A Nanobody Interface with Ferrous Iron Transport Protein A

The surface of ferrous iron transport protein A covered by the nanobody consisted mainly of β-strands and their connecting loops, with a helix at one edge. It offered exposed hydrophobic side chains bordered by arginines. The structures and binding outcomes described here were all computed, and none rests on a measured affinity.

The target sequence was: MAPSLNKIPIGQVCRIKEVTASGILRRRLLDLGFVPGGSVFIVRRAPLGDPTAYLVRGALIALREEEAATIDCRVKEEEDAFC

The starting nanobody was: QVQLVESGGGLVQAGGSLRLSCAVSGRTEDVELTGWFRQAPGKEREFVAGILSKGGFSYVADSAKGRFTISRDNAKNSVYLQMDSLKPEDTALYYCAAVSLDDLDFDVEQVPWQYWGQGTQVTVSS

A model of the two together, with the target as the first chain:
Amino acid sequence: MAPSLNKIPIGQVCRIKEVTASGILRRRLLDLGFVPGGSVFIVRRAPLGDPTAYLVRGALIALREEEAATIDCRVKEEEDAFC
Amino acid sequence: QVQLVESGGGLVQAGGSLRLSCAVSGRTEDVELTGWFRQAPGKEREFVAGILSKGGFSYVADSAKGRFTISRDNAKNSVYLQMDSLKPEDTALYYCAAVSLDDLDFDVEQVPWQYWGQGTQVTVSS
Repeated sequence: MAPSLNKIPIGQVCRIKEVTASGILRRRLLDLGFVPGGSVFIVRRAPLGDPTAYLVRGALIALREEEAATIDCRVKEEEDAFC
Repeated sequence: QVQLVESGGGLVQAGGSLRLSCAVSGRTEDVELTGWFRQAPGKEREFVAGILSKGGFSYVADSAKGRFTISRDNAKNSVYLQMDSLKPEDTALYYCAAVSLDDLDFDVEQVPWQYWGQGTQVTVSS
């Protein structure tokens, strides 16, 4: 249900809920800072629409759509209940 | 081709405020993302906040969320970091950094920040 990172528009911040990748890809994503509880800022898409540049813990990381799709996240996480 | 000059650092008591300025010059139309980093003695450089040149979209690191605000003044080609509710652990050398459109190489996984200022010292006493 949570949207994957590849679907979040430029300029938004999301908070990572889960990384569903396995194997080498999962290890790389975690080492780069894509970890549950972490925040990601969507900076820019390449001219052809893929890959996308993300800011995570101060590093600019280019991920292809299939890689970003393995990261579940939420936009506007701070206040969504009881109002 | 892009130069960044920080100012506004200084000594302040805990709970106080400072506003840092980053003057951007040179090929400013090429700058996509401008941000602030900080480095305390003996620690690694840490991202603080960033702002896109278009749209005004910004992001503040969790350690500073709710206390720091990043903003831009296009008329002055300047980026500001408003720091409120300062704590002694905010003591660091604060750097402005930028990335230009030409430097976003999508063939590499990690794209380095290419332009850096000299830094401005912020010291928060208890």

Numbering ran sequentially along each chain and followed no antibody scheme. Every change was made in the nanobody, and each variant was compared with the template, the best design up to that point.

Changing tyrosine 59 to arginine and glutamine 110 to threonine gave a poorer predicted binder. In CDR2, Tyr59 had lain against target Val13, Ser39 and Phe41, and arginine no longer reached Ser39. Thr110 in CDR3 kept the contact with target Ile61. A flexible cation may have suited the largely nonpolar patch less well than a ring, though the changes were not separated.

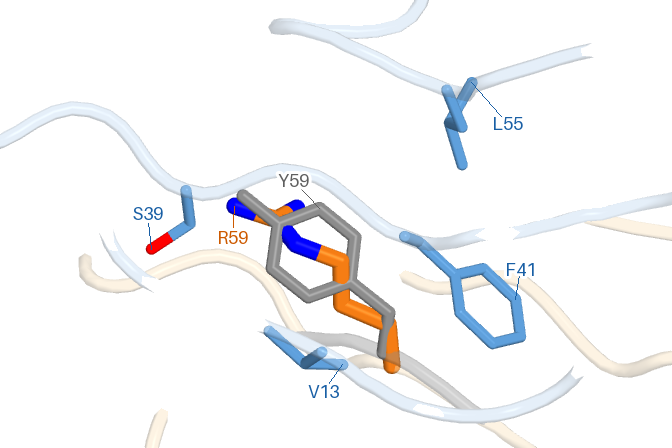
Tyrosine 59 to arginine near target Val13, Ser39 and Phe41, with the old side chain gray, the new one orange and target residues blue. The close-ups each come from a single predicted structure, whose polar contacts are dashed; some don't hold up in repeat predictions, and the text doesn't count them.

Leucine 33 to asparagine, with glutamate 109 to aspartate, was predicted to diminish binding greatly. Leu33 in CDR1 had touched target Leu60, while Glu109 in CDR3 had paired with Arg28, rested on Leu32 and formed a backbone hydrogen bond with Ala62. The variant could not be placed reliably on the target, so any blame on lost hydrophobicity or a shorter acid remained conjecture.

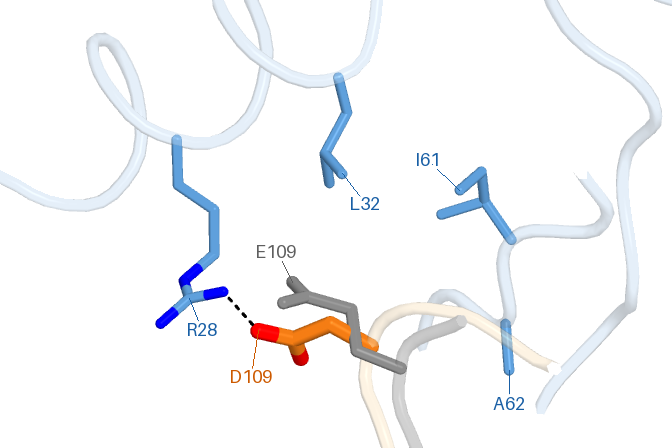
Glutamate 109 to aspartate near target Arg28, Leu32 and Ala62.

Phenylalanine 106 to histidine left predicted binding about the same. This CDR3 phenyl ring had covered target Arg45, Ala46, Pro51 and Ala53, whereas histidine only grazed Pro51 and Arg64. A new backbone hydrogen bond from binder Leu101 to target Arg44 may have offset the loss.

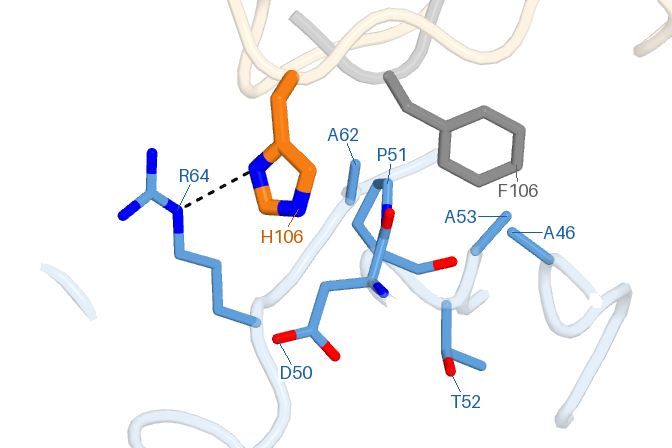
Phenylalanine 106 to histidine near target Ala46, Pro51, Ala53 and Arg64.

Glutamate 32 to aspartate and phenylalanine 106 to tryptophan together were predicted to boost binding, and this variant became the template. Asp32 in CDR1 preserved the salt bridge to target Arg44, although it no longer packed against it, and binder Asp102 now paired with that arginine too. Trp106 extended the earlier ring contacts to target Pro47 and Thr52. Proline stacks well on broad aromatic faces, but the gain could not be assigned to either change alone.

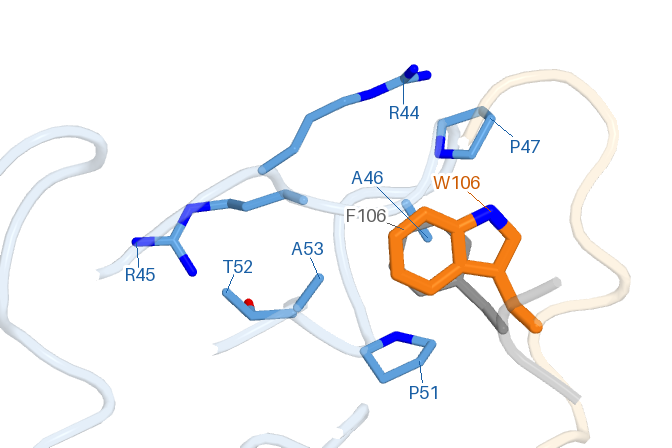
Phenylalanine 106 to tryptophan near target Arg45, Ala46, Pro47, Pro51, Thr52 and Ala53.

Predicted binding was weaker with leucine 101 to glutamine and valine 111 to isoleucine, both in CDR3. Leu101 had rested on target Arg44, which glutamine scarcely met, and the Asp102 salt bridge disappeared. Ile111 retained the backbone hydrogen bond to target Leu60, but both it and binder Trp113 ceased to pack there. Binder Trp106 gained contact with Arg44, apparently too little to compensate.

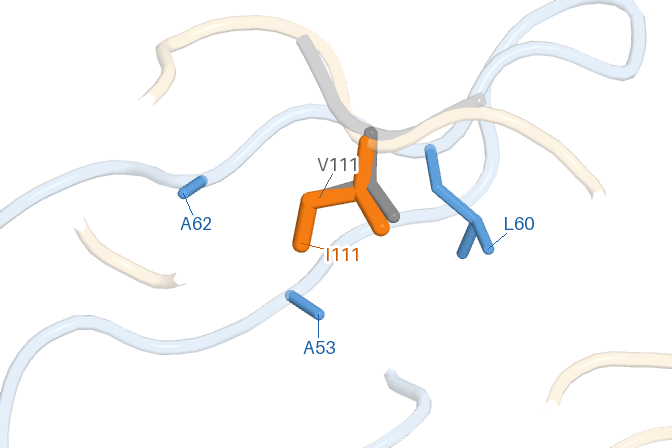
Valine 111 to isoleucine near target Ala53, Leu60 and Ala62.

Serine 58 to methionine, with tyrosine 59 to isoleucine, made little difference to predicted binding. Either residue at CDR2 position 58 only brushed target Val13 and Phe41. Ile59 packed on both but lost Ser39, as arginine had, suggesting that nonpolar character mattered more here than the serine contact.

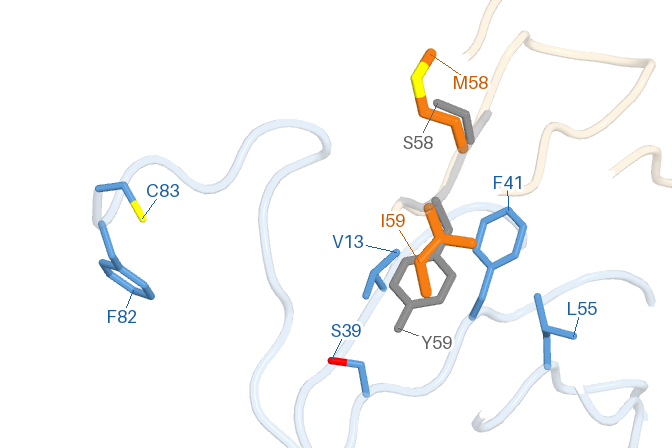
Serine 58 to methionine and tyrosine 59 to isoleucine near target Val13, Ser39 and Phe41.

Phenylalanine 57 to serine produced a better predicted binder and was carried forward. Both side chains lay against target Gly11 and Phe41, so the contacts did not explain the gain. The smaller residue may have let CDR2 settle more easily.

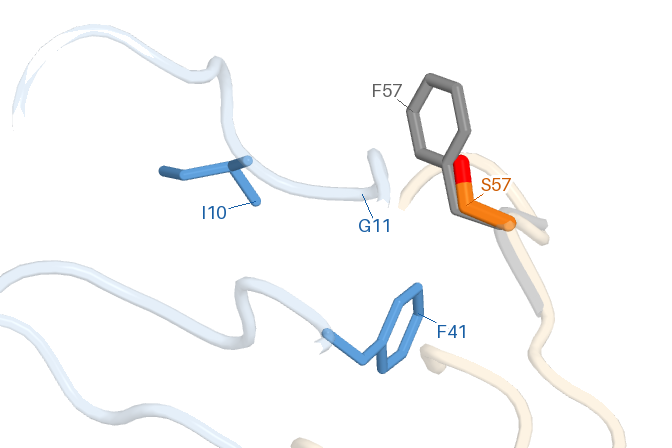
Phenylalanine 57 to serine near target Ile10, Gly11 and Phe41.

With aspartate 32 to serine, predicted binding was essentially unchanged. A hydrogen bond to target Arg44 replaced the salt bridge, and a neutral polar partner seemed sufficient while binder Asp102 remained.

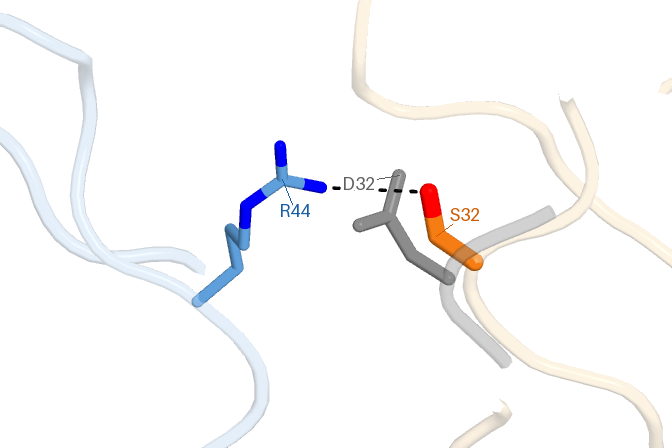
Aspartate 32 to serine beside target Arg44.

Serine 58 to glutamine, with leucine 101 to valine, yielded a far poorer predicted binder. Position 58 stayed marginal, and Val101 still packed on target Arg44. Binder Leu33 lost target Leu60, while Glu109 and Trp113 gained packing on Arg28 and Leu55, respectively. These shifts hardly explained so large a decline, though a shorter, β-branched residue might have altered the shape of CDR3.

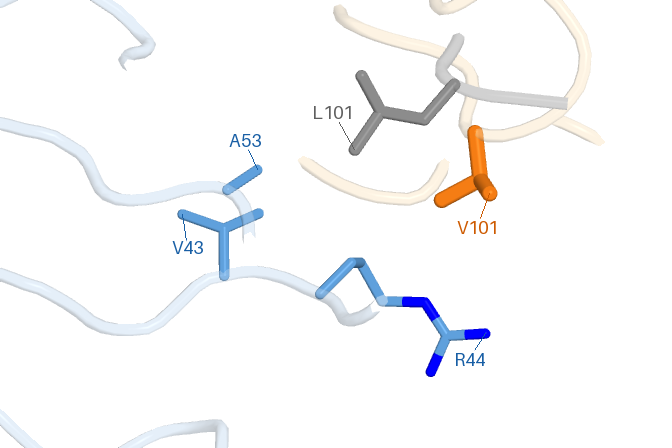
Leucine 101 to valine near target Val43, Arg44 and Ala53.

Tryptophan 106 to tyrosine and valine 111 to threonine had no clear effect on predicted binding. Tyrosine covered only Ala46 and Pro51 of the target loop, and Thr111 kept the backbone bond to Leu60 without packing on it. Binder Leu33 and Glu109 lost contact with Leu60 and Leu32, respectively, while Gln110 reached target Ala59. Broad coverage by the ring at 106 thus appeared dispensable.

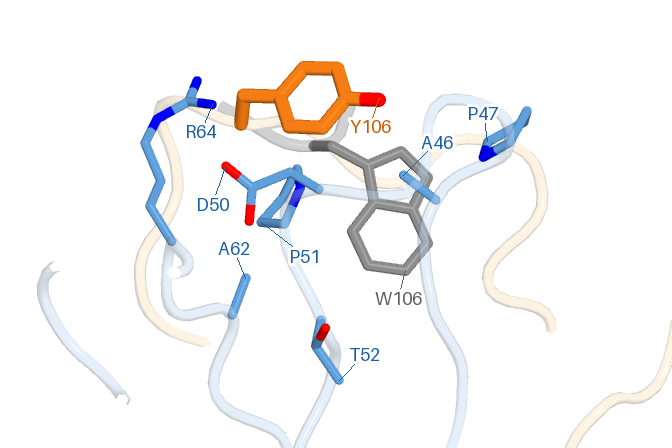
Tryptophan 106 to tyrosine near target Ala46, Pro47, Pro51 and Thr52.

Aspartate 32 to glutamate, with valine 99 to isoleucine, was predicted to diminish binding. Glu32 only skimmed target Val43 and made no salt bridge to Arg44, although it had done so in the starting design. Ile99 in CDR3 still met target Leu60, but binder Leu33 and Trp113 no longer did, so the extra bulk may have crowded its neighbours.

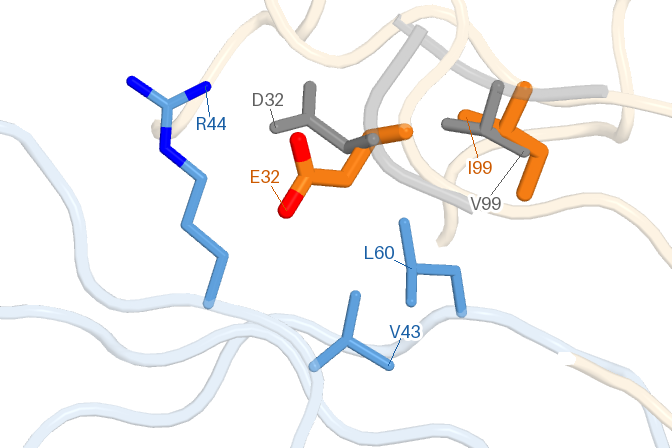
Aspartate 32 to glutamate and valine 99 to isoleucine near target Val43, Arg44 and Leu60.

Predicted binding was stronger with leucine 104 to valine and valine 111 to tryptophan, and both entered the template. Neither residue at CDR3 position 104 made lasting contact with the target. Trp111 kept the packing and backbone bond at Leu60 and spread onto target Ala53 and Ala62, whose small side chains plausibly left room for an indole. Binder Trp106 gained Arg44 and Trp113 gained Leu55, while Leu33 left Leu60. Trp111 was the likelier contributor, though it was not tested alone.

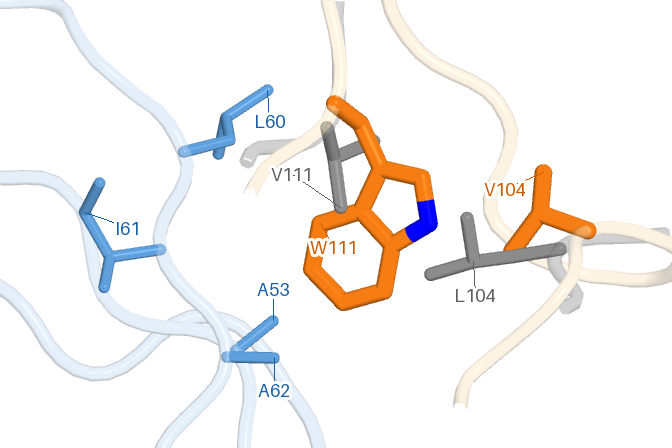
Valine 111 to tryptophan and leucine 104 to valine, with target Ala53, Leu60, Ile61 and Ala62.

Leucine 101 to glutamine, with valine 108 to isoleucine, made predicted binding much weaker. Position 108 in CDR3 remained at the fringe of target Ala62, and binder Glu109 lost its contact with Leu32. Gln101 again all but released target Arg44, and the Asp102 salt bridge went with it. Leucine probably suited the aliphatic stem of the arginine better than an amide did.

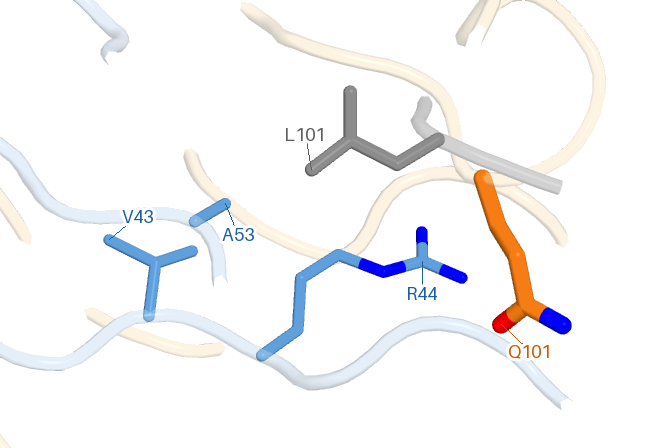
Leucine 101 to glutamine near target Val43, Arg44 and Ala53.

A much poorer predicted binder resulted from leucine 33 to asparagine and aspartate 102 to glutamine. Leu33 had by then rested on target Val43, whereas asparagine merely brushed Phe41 and Leu55. Gln102 gave up the salt bridge to Arg44. Binder Ser57 also lost target Gly11, framework Asp62 lost its pairing with Arg15, and framework Phe47 exchanged Leu55 for Arg57, suggesting that the whole nanobody had shifted.

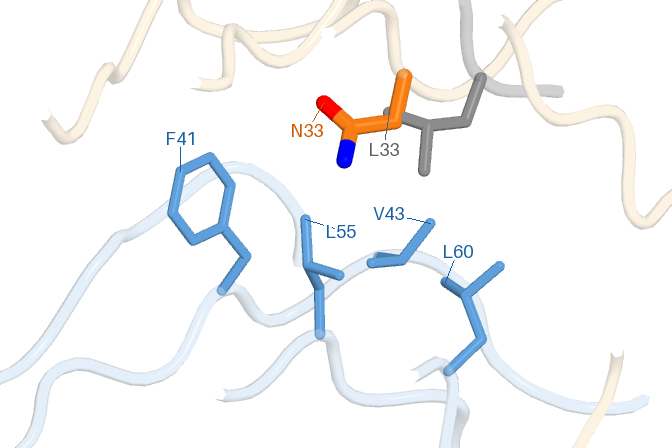
Leucine 33 to asparagine near target Phe41, Val43, Leu55 and Leu60.

Aspartate 102 to glycine left predicted binding much as it was. The salt bridge to target Arg44 was lost, but binder Asp32 remained to pair with it. This pointed to Asn33 as the likelier liability in the preceding variant, although glycine and glutamine need not behave alike.

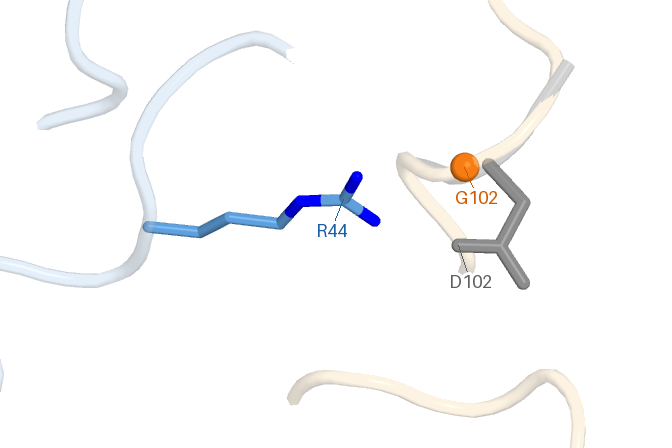
Aspartate 102 to glycine beside target Arg44.

Leucine 101 to glutamine, with aspartate 102 to tryptophan, was predicted to diminish binding sharply. Gln101 did pack on target Arg44 this time, while Trp102 traded the salt bridge for no stable contact. Since that bridge had seemed expendable, the cost may have come from polarity at 101 or bulk at 102.

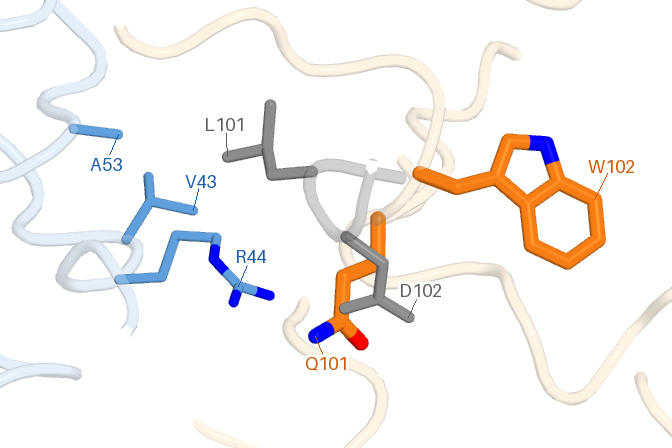
Leucine 101 to glutamine and aspartate 102 to tryptophan near target Val43, Arg44 and Ala53.

The best design overall carried Asp32, Ser57, Val104, Trp106 and Trp111. It was a far better predicted binder than the starting nanobody, and its interface was modelled with confidence.

Its sequence was: QVQLVESGGGLVQAGGSLRLSCAVSGRTEDVDLTGWFRQAPGKEREFVAGILSKGGSSYVADSAKGRFTISRDNAKNSVYLQMDSLKPEDTALYYCAAVSLDDVDWDVEQWPWQYWGQGTQVTVSS

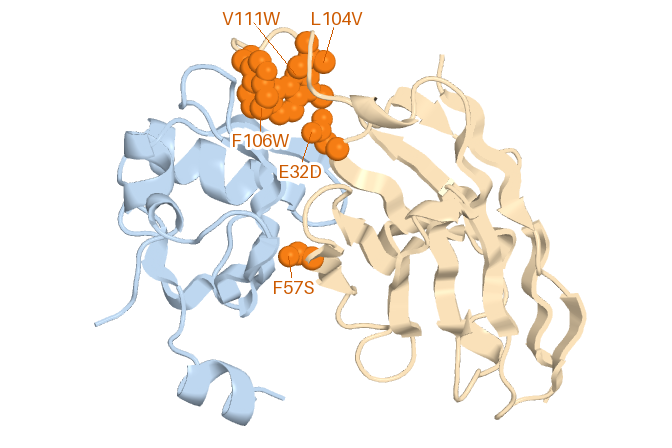
The final complex, with the target pale blue, the nanobody pale orange and side chains differing from the start as orange spheres.

The predictions favored a hydrophobic centre over target Val43, Ala53, Leu55 and Leu60, supplied by binder Leu33, Phe47, Val99, Trp111 and Trp113, with backbone hydrogen bonds from positions 109 and 111. Around target Arg44 they favored leucine at 101 and a nearby acid, although Asp32 and Asp102 could each be replaced singly. Target Arg28 and Arg15 were paired with binder Glu109 and Asp62, whose individual worth was not established. Position 106 accepted several aromatic rings, 59 suited tyrosine or isoleucine, and 57 did better with serine than phenylalanine. The changes to avoid, all seen only in pairs, were chiefly asparagine at 33 and glutamine or valine at 101, with less evidence against arginine at 59, isoleucine at 99, aspartate at 109 and tryptophan at 102.